The nanobody covers a mostly helical surface and adjoining loops on a staphylococcal TetR family transcriptional regulator, where acidic and basic side chains surround hydrophobic ones. All structures and changes in binding described here are predictions rather than measurements.

Target sequence: MNFLKNNRNTIQSVLNITYYGEVTIIVYNQLYKGIERQVDFDIRYGIRFNIDLEVYMEFLAGGILRIIYAWLKQGQKQSVDELTLEIVKIINGMRETHIKKF

Starting nanobody: QVQLVESGGGLVQAGGSLRLSCAASGSDRKPYRMGWYRQAPGKQRELVAAITLLGLLDYADSVKGRFTLSRDNAKNTVYLQMNSLKPEDTAVYYCNVYYNDDYWGQGTQVTVSS

Structure prediction before any mutation:
Amino acid sequence: MNFLKNNRNTIQSVLNITYYGEVTIIVYNQLYKGIERQVDFDIRYGIRFNIDLEVYMEFLAGGILRIIYAWLKQGQKQSVDELTLEIVKIINGMRETHIKKF
Amino acid sequence: QVQLVESGGGLVQAGGSLRLSCAASGSDRKPYRMGWYRQAPGKQRELVAAITLLGLLDYADSVKGRFTLSRDNAKNTVYLQMNSLKPEDTAVYYCNVYYNDDYWGQGTQVTVSS
């Protein structure tokens, strides 16, 4: 997946650097911005959500960050591609549940 | 409660210009999308122009190049500059704002005489 492939080098650089709590905030903000862009695009094309969008975007960014943290702590047992697939399943399922349908 | 204050409608000759304004108040949050829809007698309400929080613009094909939408995020206000107006633009124009649900203004009449 190009998203995680492009972010894999960034994530590896970030996690190889022992820069205090600010590293986690930087990664969180990048995840949030990515989610926000996708939501913004959906709204532009007429999608409406049945959930508070700040809660929704905060939940996804926080959850993805925690998944990545657990994956690294447990020794990266899944490949980046395998983990990406599972994260995408979660995002798609959450989106399908919370977009308004006719 | 979210309140929308619309202004700027009226009567204008074909080829003329009008500027619509819509200010949203009653929420501390910035809207995710603001814009204008219009409804002519006997027709369904249709999108005219909208802008998202991040600045993505959407225009109906019939108004592209003639109408310009802009947004003042500090005032939660959206402006629709309507140039080269045609009699076909005659309609009630409704401000629309999206937070967690859609909110609608009372509507302002725009009448373009030939």

Numbering runs sequentially along each chain, without an antibody scheme. At the start, the binder's CDR2 loop lies along the target's helix from Glu36 to Arg44, while CDR1 and CDR3 meet target Ile43 and residues further along the chain. All substitutions are in the binder.

## Step 1: CDR1

What happens when p.Arg29Lys, p.Lys30Ser and p.Arg33Tyr are combined? The variant outperforms the starting design in silico and becomes the current lead. Position 29 switches its salt bridge from target Asp52 to Glu54, while position 30 still has no stable contact. Tyr33 keeps the contact with target Ile43 and packs against Arg48, where Arg33 put like charges together. Binder Thr52 also gains target Ile43, and binder Asp58 pairs with target Arg44. Reduced repulsion may help, but no substitution can be credited alone.

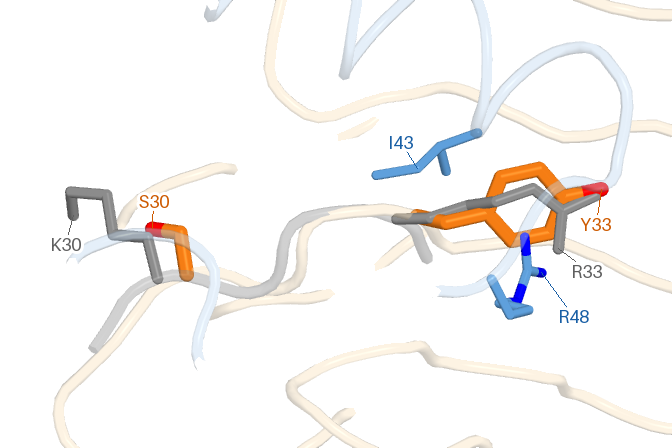
The p.Arg33Tyr and p.Lys30Ser sites with target Ile43 and Arg48, showing old side chains in gray, new ones in orange and target residues in blue. These views use one predicted model apiece and draw its polar contacts as dashes; some don't hold up in repeat predictions, and the text doesn't count them.

## Step 2: CDR2 and CDR3

How do p.Leu53Asp, p.Leu57Lys and p.Asn100Ser fare together? They underperform badly in silico, yielding no reliable pose. In the current lead, the leucines make backbone hydrogen bonds to target Asp40 and Arg44, and Asn100 rests against target Asp52. Each new charge may repel the like-charged target residue nearby.

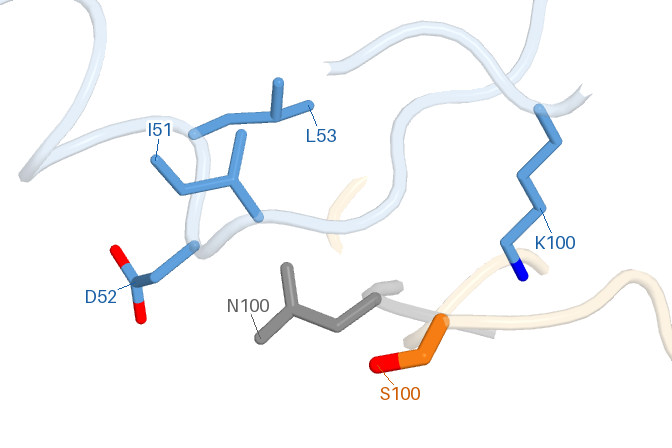
The p.Asn100Ser site with target Ile51, Asp52, Leu53 and Lys100.

## Step 3: Positions 32, 53 and 98

What follows from p.Tyr32Ile, p.Leu53Val and p.Tyr98Phe? The trio heavily underperforms in silico, and its placement is uncertain. Both tyrosines previously pack against target Ile43 and Leu53; Tyr98 also meets Arg48 and hydrogen-bonds to the Phe49 backbone. Their lost hydroxyls might matter, as might valine's branching at a backbone contact with target Asp40.

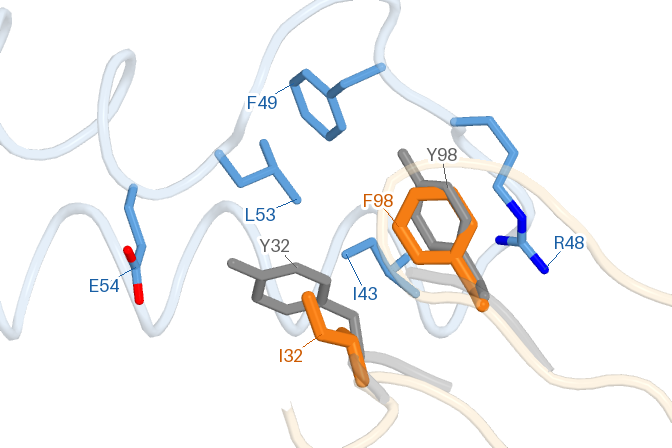
The p.Tyr32Ile and p.Tyr98Phe substitutions overlaid on the earlier pose, with target Ile43, Arg48, Phe49 and Leu53.

## Step 4: Position 58

What does p.Asp58Asn do in CDR2? It underperforms the current lead in silico. Asparagine still touches target Arg44 but cannot form the salt bridge, and binder Tyr33 loses target Arg48. With shape nearly unchanged, the missing charge is the likely cause.

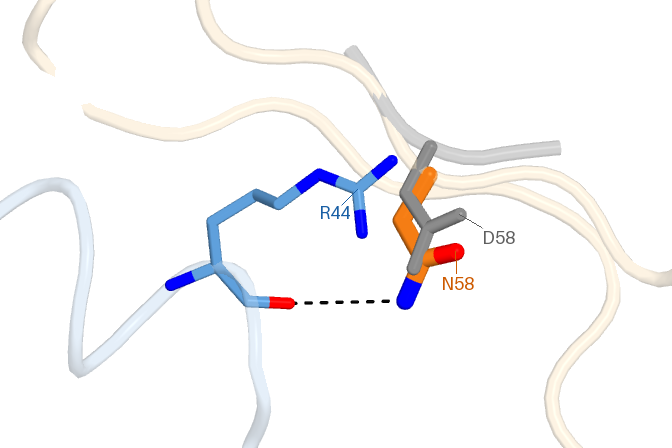
The p.Asp58Asn site beside target Arg44.

## Step 5: Three tyrosines

How does the design respond to p.Tyr32Leu, p.Tyr33Arg and p.Tyr98Ser? It underperforms by a wide margin in silico, with no convincing docked arrangement. The substitutions remove aromatic rings from around target Ile43 and return a positive charge near Arg48; either could contribute.

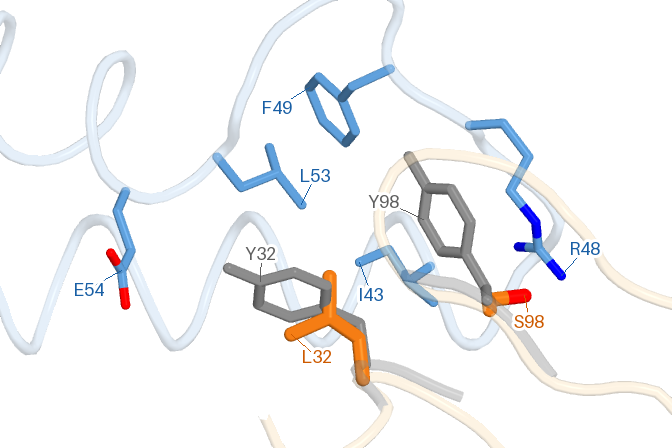
The p.Tyr32Leu and p.Tyr98Ser substitutions superimposed on the earlier pose, with target Ile43, Arg48 and Leu53.

## Step 6: Position 33

What is the effect of p.Tyr33Asn? This variant outperforms the current lead in silico and replaces it. Asn33 retains target Ile43 but gives up Arg48, and binder Asn100 gains a hydrogen bond to the backbone of target Leu53. A small neutral side chain may let the loops settle better, though the contacts do not establish why.

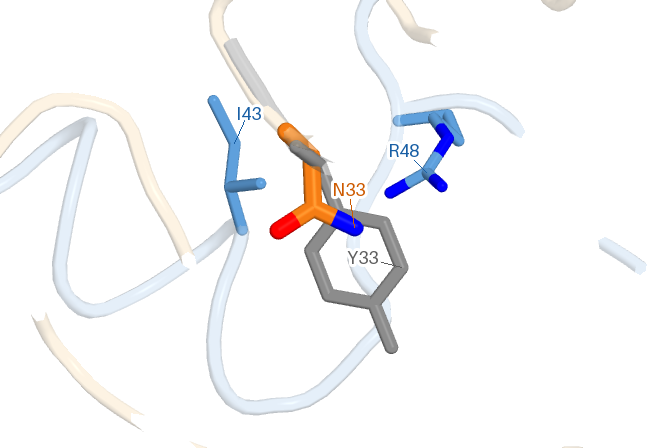
The p.Tyr33Asn site with target Ile43 and Arg48.

## Step 7: Position 29

Where does p.Lys29Arg leave the design? It performs on a par in silico, so Lys29 stays. Either positive side chain pairs with target Glu54. Binder Asn100 loses its hydrogen bond to target Leu53 at no evident cost.

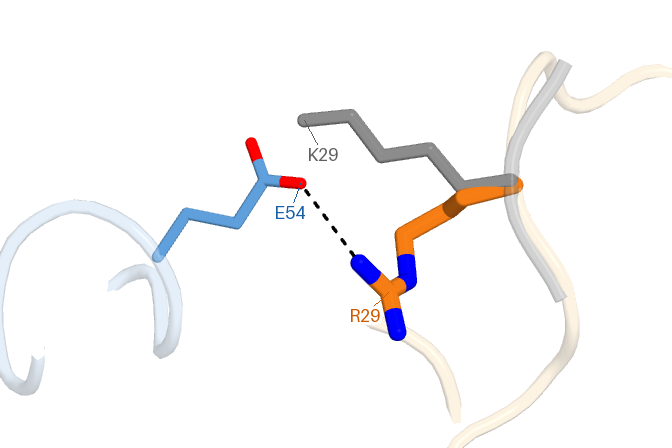
The p.Lys29Arg site beside target Glu54.

## Step 8: Position 56

What comes of p.Leu56Val in CDR2? In silico, it underperforms sharply. Leucine packs against target Phe41 and Arg44, whereas the shorter valine reaches only Arg44. Binder Leu53 and Leu57 lose their backbone hydrogen bonds, and binder Thr52 loses target Ile43, suggesting that leucine's reach helps seat the whole loop.

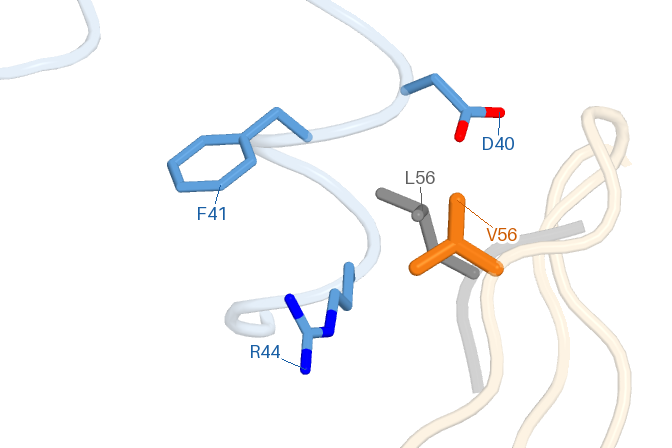
The p.Leu56Val site with target Asp40, Phe41 and Arg44.

## Step 9: Positions 54, 56 and 98

How do p.Leu54Ser, p.Leu56Ser and p.Tyr98Asn compare with the current lead? They underperform it severely in silico, and no dependable pose emerges. Leu54 previously covers target Glu36, Arg37 and Asp40, Leu56 covers Phe41, and Tyr98 covers Ile43. Small polar replacements probably leave too little packing surface.

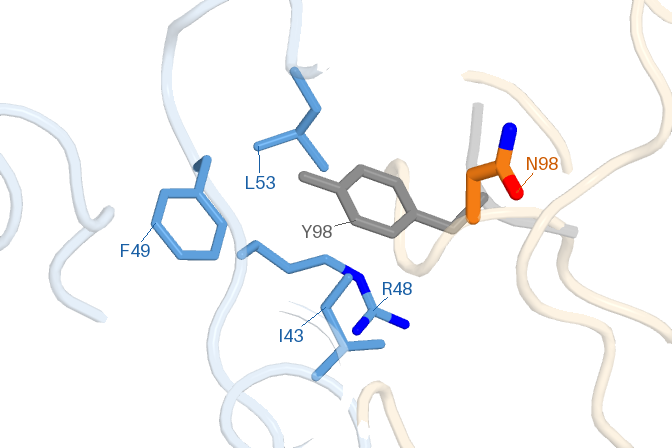
The p.Tyr98Asn substitution placed on the earlier pose, with target Ile43, Arg48, Phe49 and Leu53.

## Step 10: Position 32

What does p.Tyr32Phe change? The design markedly underperforms in silico. Yet Phe32 keeps target Ile43 and Leu53 and adds Val39 and Met57, so the contacts do not explain the drop. The hydroxyl may have an unseen role.

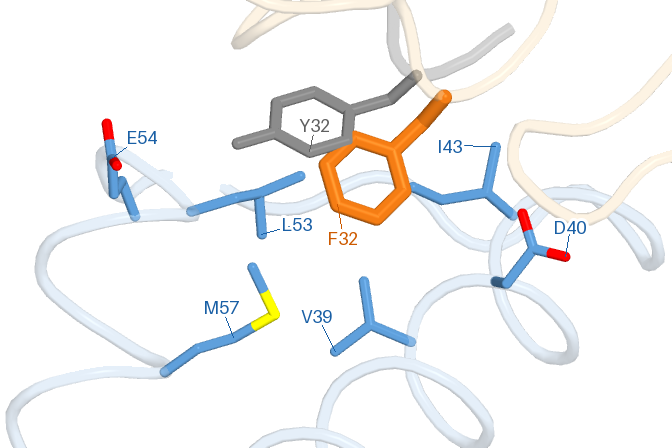
The p.Tyr32Phe site with target Val39, Ile43, Leu53 and Met57.

## Step 11: Position 96

How does p.Asn96Asp play out in CDR3? It roughly matches the current lead in silico and is not kept. A glancing contact with target Arg48 becomes a salt bridge, perhaps adding little because binder Asp102 already pairs with that arginine.

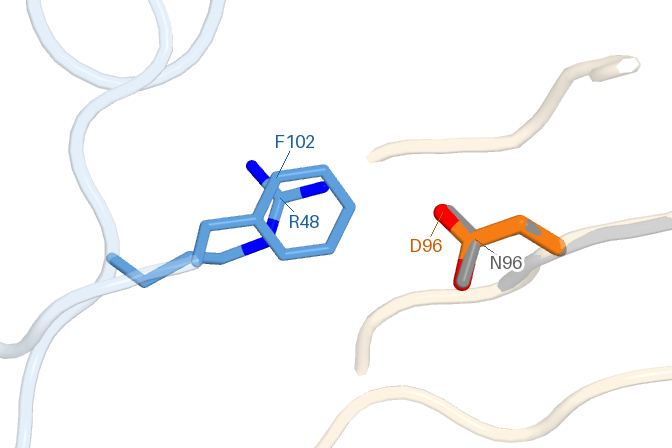
The p.Asn96Asp site with target Arg48 and Phe102.

## Step 12: Position 52

What results from p.Thr52His in CDR2? It underperforms greatly in silico and cannot be placed with confidence. Threonine hydrogen-bonds to target Asp40 and nestles against Ile43 and Arg44, a space probably too tight for histidine's ring.

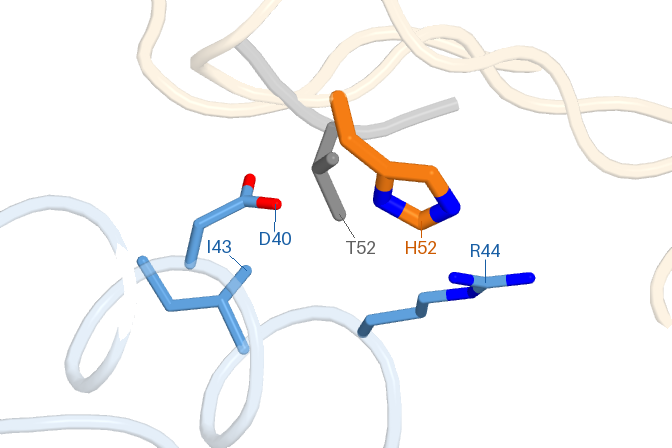
The p.Thr52His site with target Asp40, Ile43 and Arg44.

## Step 13: Position 28

How does p.Asp28Asn in CDR1 compare? Performance in silico is essentially unchanged, and Asp28 stays. Neither residue holds a lasting target contact. Hydrogen bonds from binder Leu53 to target Asp40 and binder Asn100 to target Leu53 disappear, apparently without penalty.

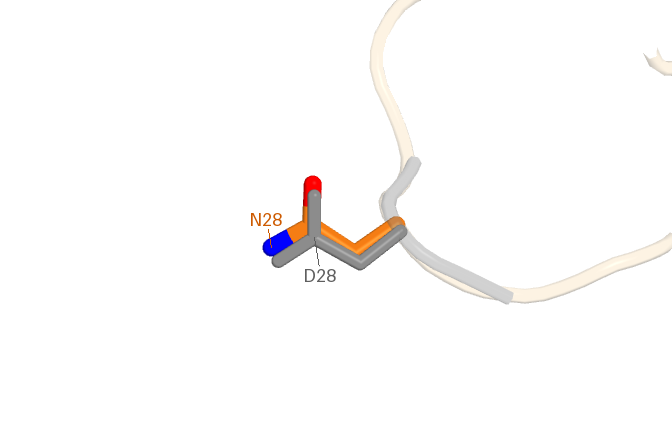
The p.Asp28Asn site, with no target residue near enough to draw.

## Step 14: Position 98

What does p.Tyr98Asn do by itself? It strongly underperforms in silico, leaving no trustworthy pose. Asparagine presumably cannot span target Ile43, Arg48 and Leu53 while reaching the Phe49 backbone. This loss alone could account for step 9, which therefore says little about its serines.

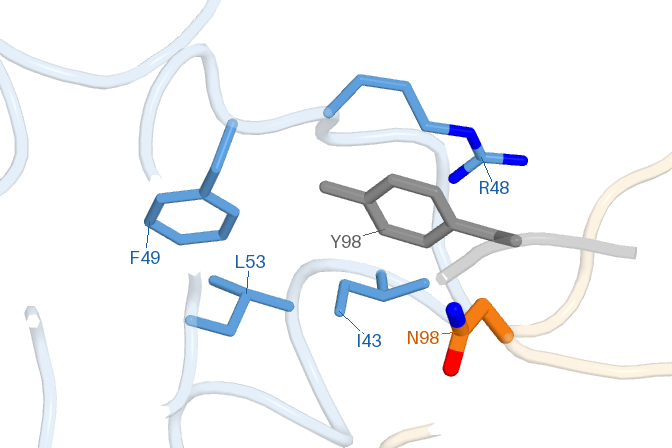
The p.Tyr98Asn site with target Ile43, Arg48, Phe49 and Leu53.

## Step 15: Position 100

How is p.Asn100Tyr received in CDR3? It runs about level with the current lead in silico and is not adopted. Tyrosine still packs against target Asp52 but lacks asparagine's hydrogen bonds to Asp52 and Leu53, which suggests they are dispensable.

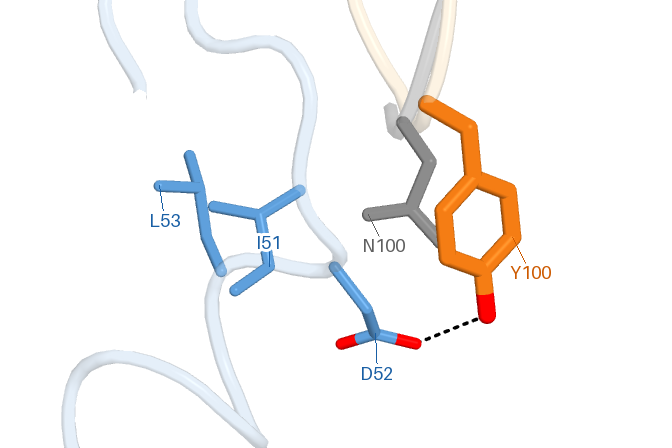
The p.Asn100Tyr site with target Ile51, Asp52 and Leu53.

## Step 16: Positions 54, 57 and 102

What do p.Leu54His, p.Leu57Val and p.Asp102Phe do together? The combination underperforms steeply in silico, without a credible pose. It alters residues that grip the target's helix at Asp40 and Arg44 and removes the charge that pairs with target Arg48. Their separate effects are unknown.

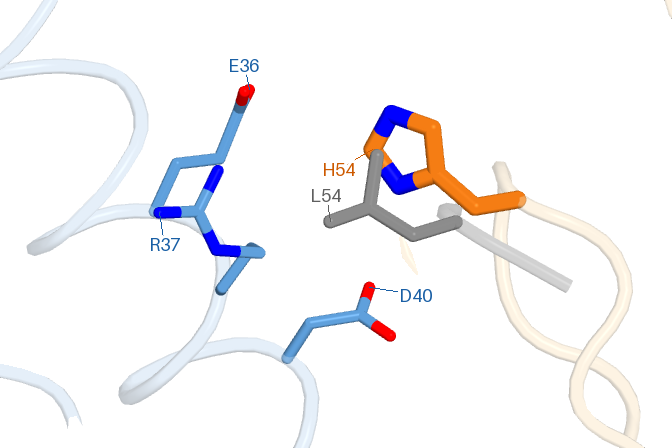
The p.Leu54His substitution overlaid on the earlier pose, with target Glu36, Arg37 and Asp40.

## What the target wants

The best design comes from step 6 and carries p.Arg29Lys, p.Lys30Ser and p.Arg33Asn relative to the start. It far outperforms the starting design in silico, although its predicted interface is only moderately confident.

Final nanobody: QVQLVESGGGLVQAGGSLRLSCAASGSDKSPYNMGWYRQAPGKQRELVAAITLLGLLDYADSVKGRFTLSRDNAKNTVYLQMNSLKPEDTAVYYCNVYYNDDYWGQGTQVTVSS

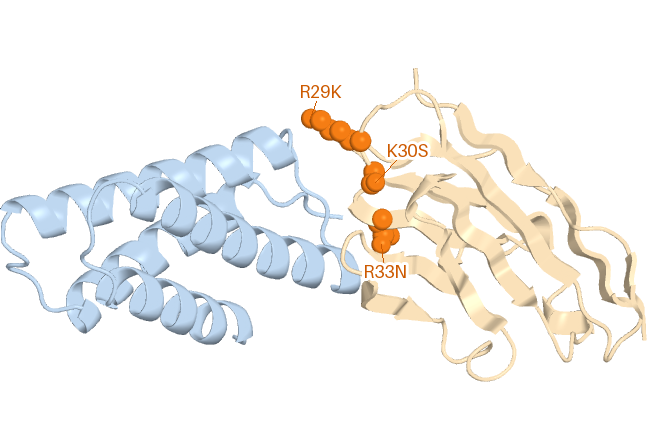
The final complex, with the target pale blue, the binder pale orange and side chains that differ from the start as orange spheres.

The predictions favor binder tyrosines at 32 and 98 over target Ile43 and Leu53, with a small neutral asparagine at 33. In CDR2, they favor compact Thr52 against target Asp40, a leucine at 56 that reaches target Phe41, and a negative charge at 58 for target Arg44. Either lysine or arginine at 29 suits target Glu54. Binder leucines 53, 54 and 57, Asp102 near target Arg48 and Asp101 near target Lys100 also contribute contacts, but none is tested alone.

The models argue against removing Tyr32's hydroxyl, shrinking residues 56 or 98, enlarging 52, neutralizing 58 and, more tentatively, placing a positive charge at 33. Binder positions 28, 96 and 100 tolerate the substitutions tried, and extra contacts do not by themselves improve predicted binding.